# Mutational analysis of a nanobody designed against a bacterial DUF86 protein

The target is a bacterial DUF86 domain-containing protein, and the sequence used may represent a single domain of it. The site is a largely helical surface, where the end of one helix and its adjoining loop lie beside helices near the C-terminus.

Target sequence: MLRDWIQFYDDLIEFCSRILDYTAGLTREDFEESKVIYDATVRNVELIGEAAKNIPEQIRLQIPDVPWQRLIATRNILAHDYFGINNDILWDIIENKVPELAHKLRTVKKQLPALFDENTL

Starting nanobody (VHH): QVQLVESGGGLVQAGGSLRLSCAASERDDDIYAMGWFRQAPGKEREFVAAIYWKNGRTDYADSVKGRFTISRDNNKNTISLQMNSLKPEDTAVYYCAAKDIGKRGLPIEYFNHWGQGTQVTVSS

This is the structural model for those sequences.
Amino acid sequence: MLRDWIQFYDDLIEFCSRILDYTAGLTREDFEESKVIYDATVRNVELIGEAAKNIPEQIRLQIPDVPWQRLIATRNILAHDYFGINNDILWDIIENKVPELAHKLRTVKKQLPALFDENTL
Amino acid sequence: QVQLVESGGGLVQAGGSLRLSCAASERDDDIYAMGWFRQAPGKEREFVAAIYWKNGRTDYADSVKGRFTISRDNNKNTISLQMNSLKPEDTAVYYCAAKDIGKRGLPIEYFNHWGQGTQVTVSS
Repeated sequence: MLRDWIQFYDDLIEFCSRILDYTAGLTREDFEESKVIYDATVRNVELIGEAAKNIPEQIRLQIPDVPWQRLIATRNILAHDYFGINNDILWDIIENKVPELAHKLRTVKKQLPALFDENTL
Repeated sequence: QVQLVESGGGLVQAGGSLRLSCAASERDDDIYAMGWFRQAPGKEREFVAAIYWKNGRTDYADSVKGRFTISRDNNKNTISLQMNSLKPEDTAVYYCAAKDIGKRGLPIEYFNHWGQGTQVTVSS
């Protein structure tokens, strides 16, 4: 449906928010030792990739600062290590990529409200 | 825009206590953390304490650990700093600050909303 991508965009914001909330104030060592937080964080990183697939290319072109291809490939990037998740990459995503992504997604929604016009349904 | 207003400063004798409050003018879903910085005469502004807005985790400067407690109140638009066992070295202007989602961590340059400051003076 024409507006399904807006829901997926809002999902991206939500998944970023979850990761930030789960991991706020944790060191890397704390994060890697908390199995519940670790698993929940990994799941939401994967959900970001799944939601990003559903953003149309014409929309992605209007938001070029978001690294859409990297988001879509997130599961493959995480599974780079043999038999498991690469924790160095996962931590870089938590520390650097997700905070930047969350900020950008929210900023775009405020700066380009016409892109999110809901009257076209 | 969020605006921050501090209160609760004043003059107190060493060993005494004060409670600072900071009210935010509106809720902002972009707020990631709120906290306190202080600036003594002739010194740079330094981190005191912060609270992560949604999960309630806290962080403290080593110089105040065990003496200061940061909290958020029931309405979630206000944070407080309970300052116990005050020392003359705690004399400073205390600033409430908030940071948006965008970068993790609590370095001063990530804080993009600031109050006007409230004076705390600890006399011996």

All structures and outcomes here come from computational prediction, so real binding may differ. Numbering is sequential along each chain and follows no antibody scheme. Mutations are always in the nanobody, and each variant is compared with its parent, the best design up to that point.

## Variant 1

Y52->R + R57->L is computed to be strongly unfavorable. In the parent, these CDR2 residues meet the target's loop: Y52 lies against A24 and G25, while R57 hydrogen-bonds to the backbone of Y22 and A24 and rests on L26. The variant has no reliable binding geometry. Leucine cannot replace those side-chain hydrogen bonds and arginine brings charge to a nonpolar contact, so either could be responsible.

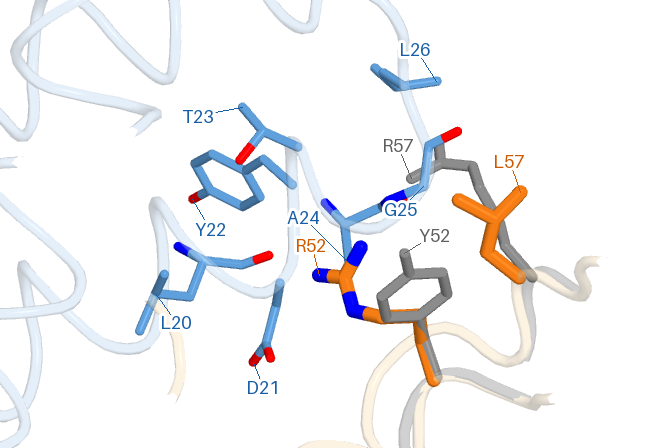
Y52->R + R57->L overlaid on the parent's pose near target L20 to L26, with old side chains gray, new ones orange and target residues blue. Dashes in these pictures mark polar contacts in a single prediction; the text goes by what most predictions agree on, which may be fewer bonds.

## Variant 2

Y32->L + R57->V is predicted to diminish binding. In CDR1, Y32 covers target L20 and A24, whereas leucine only grazes L20. Valine at 57 just reaches target A24 and G25, without arginine's hydrogen bonds. Both replacements seem too short, and a new hydrogen bond from nanobody R104 to target T23 does not compensate.

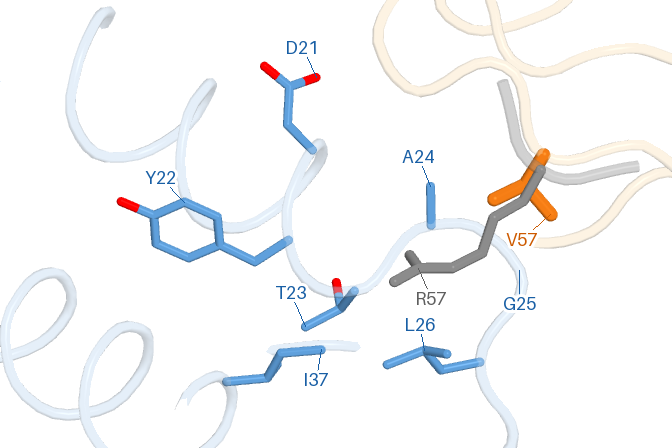
R57->V beside target D21 to L26 and I37.

## Variant 3

I101->L leaves predicted binding essentially unchanged. Both isomers rest on target L20 from CDR3, suggesting that in this parent the contact tolerates either branching pattern.

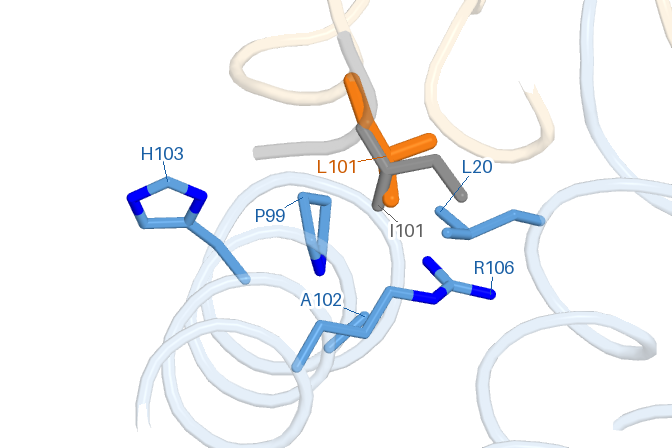
I101->L with target L20, P99, A102, H103 and R106.

## Variant 4

The predicted effect of G102->K is negative. This CDR3 glycine skims target P99, E100 and H103, and with lysine the complex cannot be placed reliably. There may be too little room for a side chain.

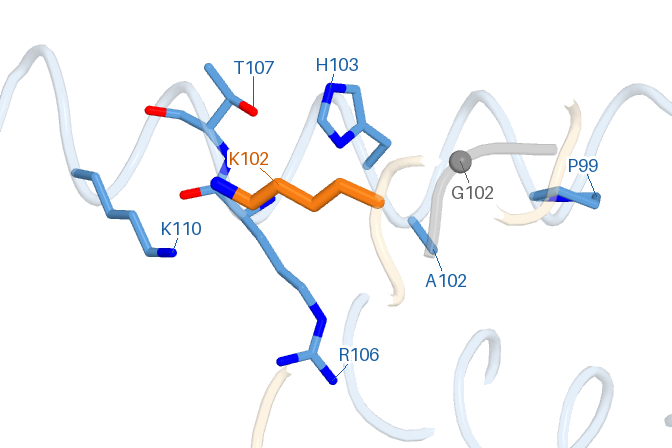
G102->K overlaid on the parent's pose near target P99, A102, H103 and R106.

## Variant 5

Y52->H + R104->Y is predicted to diminish binding sharply. Parental R104, in CDR3, hydrogen-bonds to the backbone of target T23 and L26, lies against I94 and P99, and forms a salt bridge with E95. Tyrosine cannot form that salt bridge, and histidine offers a smaller, more polar ring to target A24 and G25. No dependable pose emerges, and the two effects cannot be separated.

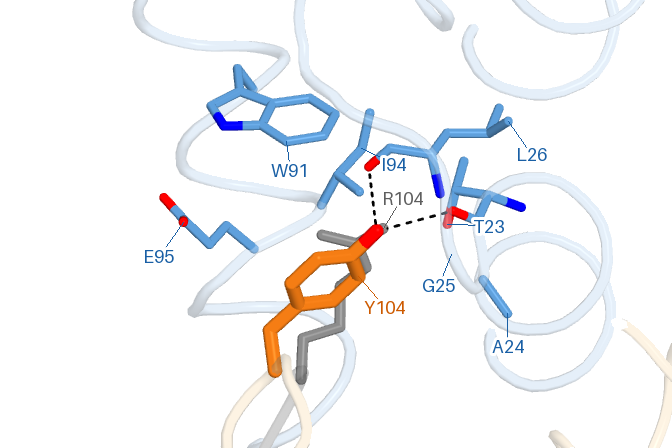
R104->Y with target T23 to L26, W91, I94 and E95.

## Variant 6

Y32->G is computed to be unfavorable. Removing the ring leaves position 32 without stable contact, where it had covered target L20 and A24. Nanobody K54 also loses its salt bridge to target D21, and R104 leaves target I94, although N55 gains a backbone hydrogen bond with D21. The tyrosine may therefore help seat the other loops.

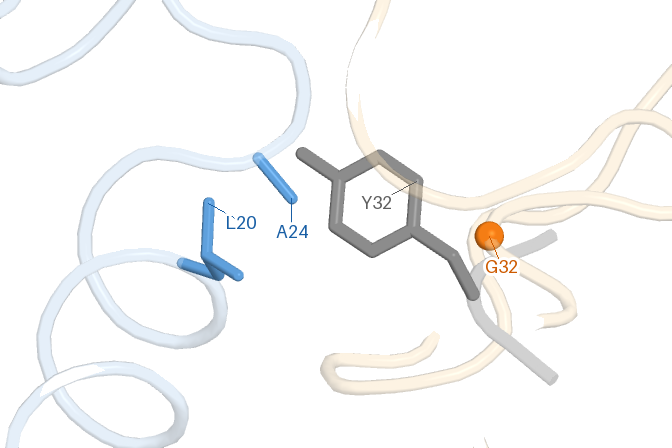
Y32->G beside target L20 and A24.

## Variant 7

K103->M is computed to be neutral. Lysine and methionine both only brush target P99, so the charge at this CDR3 position appears to matter little.

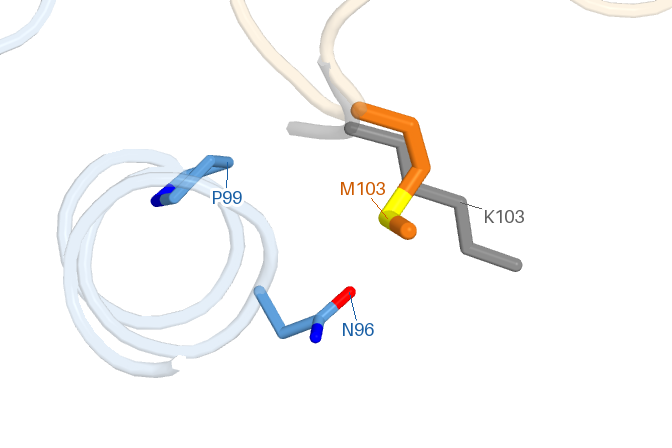
K103->M near target N96 and P99.

## Variant 8

Y52->K has a large negative predicted effect. The ring's contact with target A24 and G25 gives way to a complex with no trustworthy pose. Here position 52 changes alone, which suggests that this small, flat patch suits a hydrophobic ring better than a flexible, charged chain.

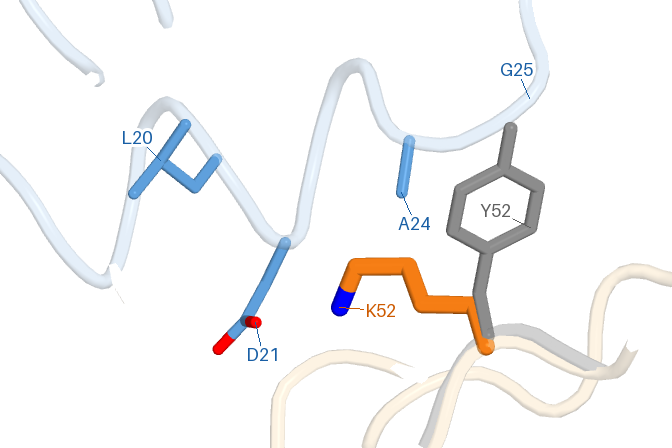
Y52->K overlaid on the parent's pose near target L20, D21, A24 and G25.

## Variant 9

G102->A is predicted to diminish binding. Alanine loses glycine's light contacts with target P99, E100 and H103, and the interface shifts. Nanobody D29 replaces D30 as the salt-bridge partner of target R106, and Y32 trades target L20 for a hydrogen bond to the G25 backbone. Nanobody K54 loses its salt bridge with target D21 and approaches the like-charged R106. Since even a methyl group is disruptive, the loop probably needs glycine's small size or backbone freedom.

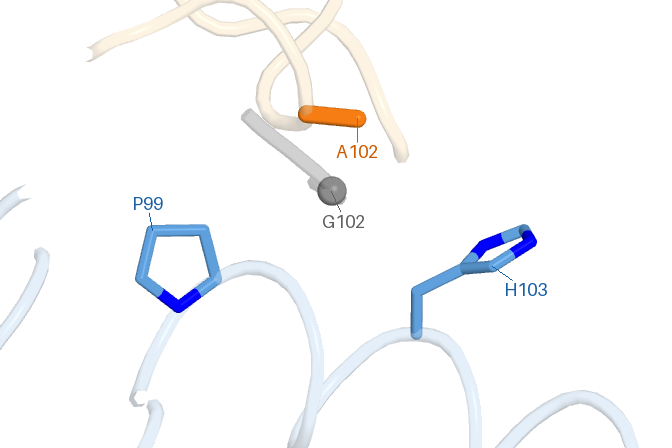
G102->A near target P99 and H103.

## Variant 10

K54->P + R104->F is predicted to boost binding. In CDR2, proline gives up lysine's hydrogen bond to target S17 and salt bridge with D21, and sits against L20 and D21. Phenylalanine replaces arginine's polar network with packing against target W91 and E95. Elsewhere, nanobody D29 gains a backbone hydrogen bond with target R106, I101 reaches target H103, and Y32 leaves target L20. Close nonpolar contact may be worth more here than exposed salt bridges, though neither mutation can be credited alone. This variant becomes the parent.

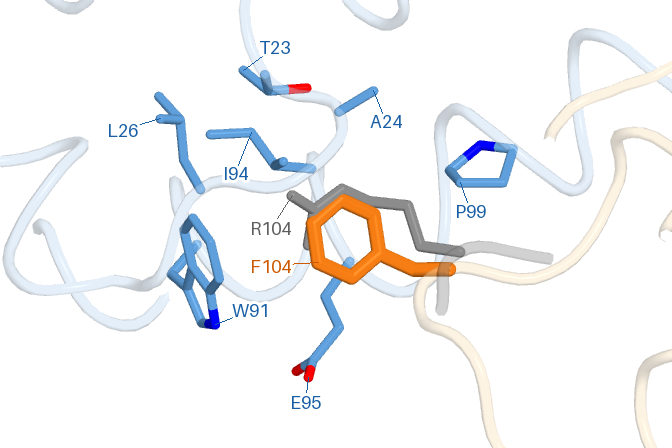
R104->F with target T23, L26, W91, I94, E95 and P99.

## Variant 11

P107->K is computed to be favorable. Neither residue makes lasting contact with the target from this CDR3 position, so the contacts do not explain the gain. The mutation is carried forward.

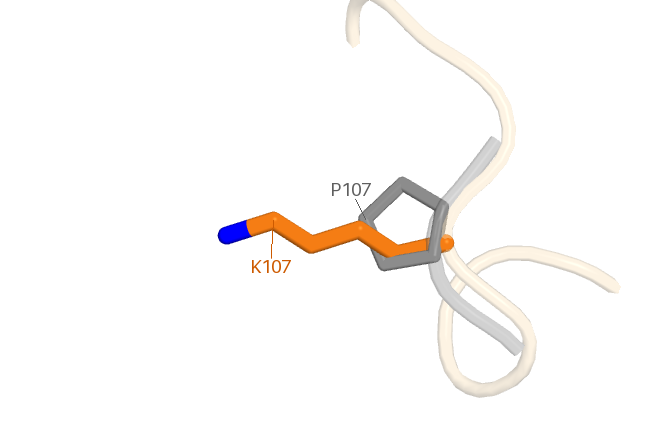
P107->K, with no target residue close enough to be drawn.

## Variant 12

Y52->F makes no appreciable predicted difference. Phenylalanine lies against target A24 and G25 just as tyrosine does, implying that the ring matters and the hydroxyl is dispensable. The parent keeps Y52.

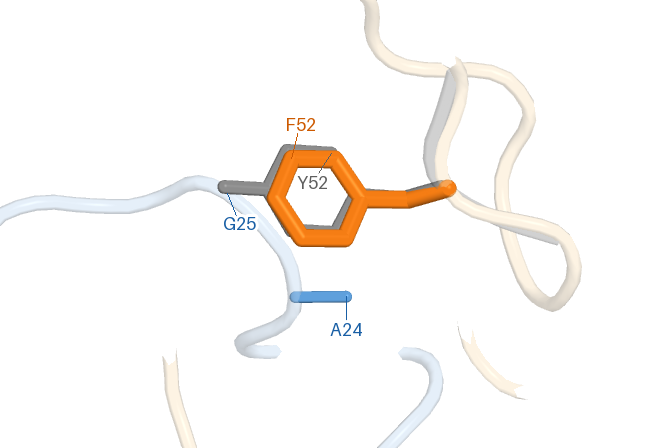
Y52->F beside target A24 and G25.

## Variant 13

In the current parent, I101->L has a negative predicted effect. Isoleucine now touches target L20, A102, H103 and R106, and leucine keeps all but R106. Nanobody P54 loses target D21, while D30 gains a hydrogen bond to target H103 and F104 reaches target A24. The same swap was neutral in variant 3, so shape may matter more once this position is more enclosed.

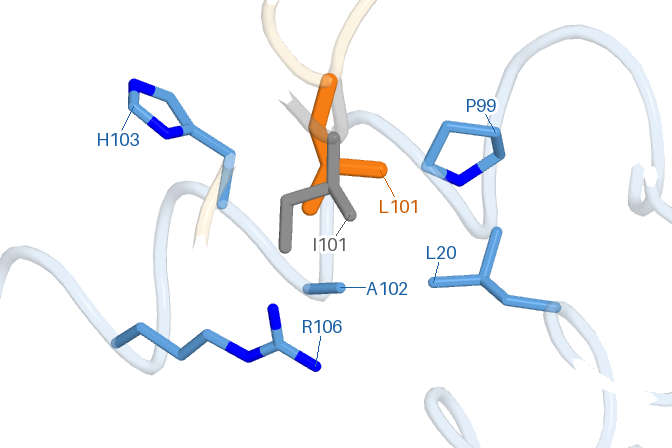
I101->L among target L20, P99, A102, H103 and R106.

## Variant 14

R57->Y + F104->L is computed to be highly unfavorable. It removes both the arginine that bonds to the backbone of target Y22 and A24 and the ring that lies against target W91 and E95. No reliable pose remains, and either loss could account for this.

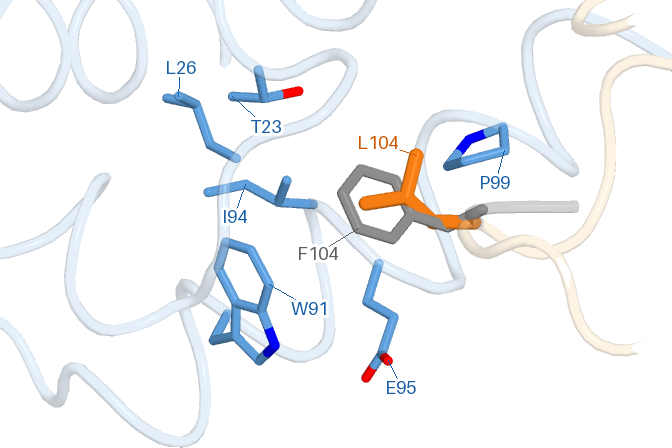
F104->L with target T23, L26, W91, I94, E95 and P99.

## Variant 15

For R57->P + F104->Y, the predicted effect is strongly negative. Tyrosine retains target W91 and E95 and adds hydrogen bonds to the backbone of T23 and L26. Proline touches only target A24, losing arginine's hydrogen bonds and its contact with L26. Nanobody P54 and N55 both lose contacts with target D21, and Y32 exchanges target A24 for a hydrogen bond to the L20 backbone. A disturbed CDR2 is a plausible cause, but the tyrosine may contribute.

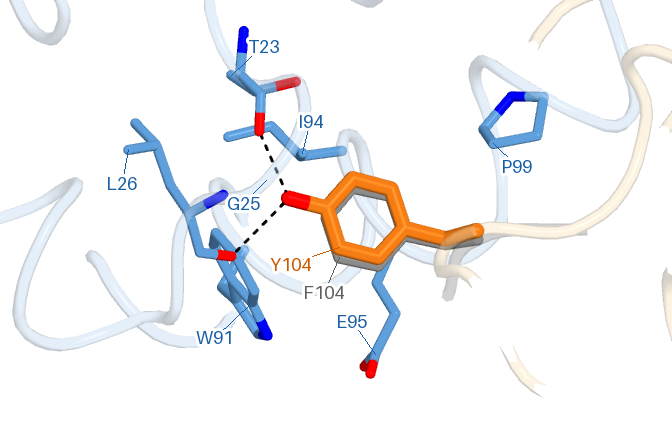
F104->Y with target T23, G25, L26, W91, I94, E95 and P99.

## Variant 16

D30->E + I101->N is predicted to diminish binding. In CDR1, D30 forms salt bridges with target R106 and K110, whereas glutamate keeps the one with K110 and merely rests on R106. Asparagine only grazes target H103, giving up isoleucine's wider packing. Nanobody D29 loses its hydrogen bond with target R106, while F104 gains target P99. The poorer charge pairing and the lost hydrophobic contact may both count.

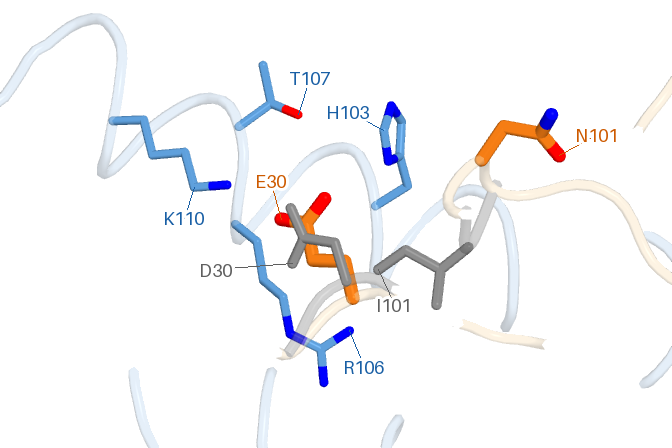
D30->E + I101->N near target H103, R106, T107 and K110, with the parent overlaid on the new pose.

## Variant 17

The predicted effect of K99->L is positive. Neither side chain engages the target steadily from this position at the start of CDR3. Nearby, nanobody I101 exchanges packing on target H103 and R106 for a backbone hydrogen bond with H103, so leucine may act indirectly by adjusting the loop. This variant becomes the parent.

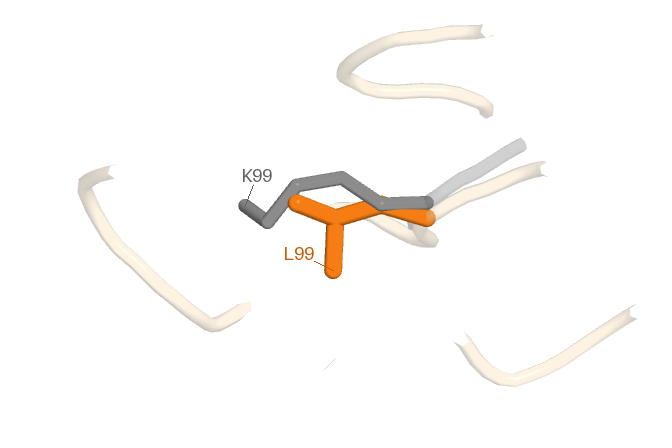
K99->L, with no target residue near enough to be shown.

## Variant 18

Y32->M + F104->Y is computed to be unfavorable. Methionine contacts target L20 in place of A24. Parental F104 now lies against target T23, W91, I94 and E95. Tyrosine loses I94 but adds A24, P99 and hydrogen bonds to the backbone of T23 and L26. Nanobody I101 reverts from hydrogen bonding with target H103 to packing on it. The added contacts yield no net gain, and the cost cannot be assigned to one mutation.

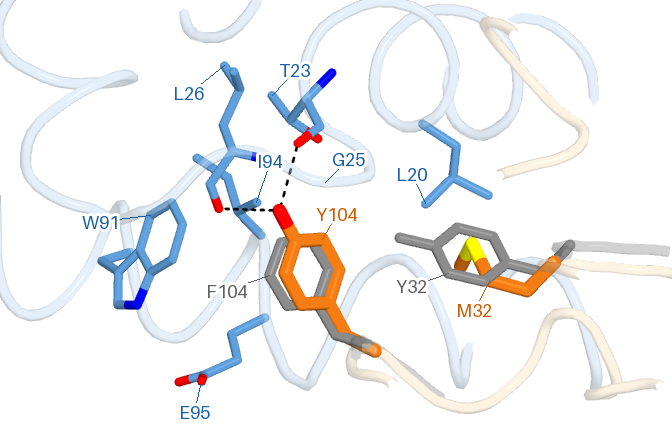
Y32->M + F104->Y with target L20, T23, G25, L26, W91, I94 and E95.

## Final design and preferences of the site

The best design is variant 17, which carries K54->P + K99->L + R104->F + P107->K. It is predicted to bind far better than the starting nanobody, and its interface is modelled with confidence.

Final sequence: QVQLVESGGGLVQAGGSLRLSCAASERDDDIYAMGWFRQAPGKEREFVAAIYWPNGRTDYADSVKGRFTISRDNNKNTISLQMNSLKPEDTAVYYCAALDIGKFGLKIEYFNHWGQGTQVTVSS

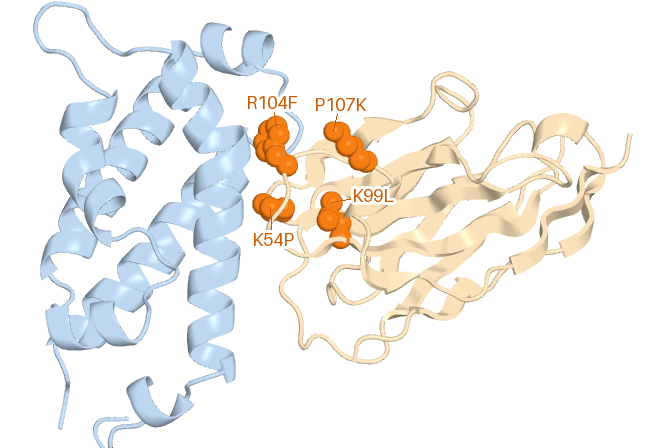
The final complex, with the target pale blue, the nanobody pale orange and side chains that differ from the start as orange spheres.

Around the target's A24 and G25 loop, the predictions favor aromatic cover and hydrogen bonds to the backbone. Nanobody Y32 and either tyrosine or phenylalanine at 52 supply the rings, while N55 and R57 bond to the backbone of target D21, Y22 and A24. Every variant lacking R57 fares worse, although each also carries a second mutation.

Beside this loop, the predictions favor nonpolar side chains: proline at 54 against target L20 and D21, isoleucine at 101 against target L20 and A102, and phenylalanine at 104 against target T23, W91, I94 and E95. The evidence for P54 and F104 is joint. Nanobody D30 provides an acidic partner for target R106, and L99 and K107 are favored without steady target contact.

The predictions argue against lysine or arginine at 52, loss of the ring at 32, and replacement of G102, even by alanine. Tyrosine at 104 appears only in unfavorable pairs despite the hydrogen bonds it can make, so extra polar contacts alone are a poor guide at this site.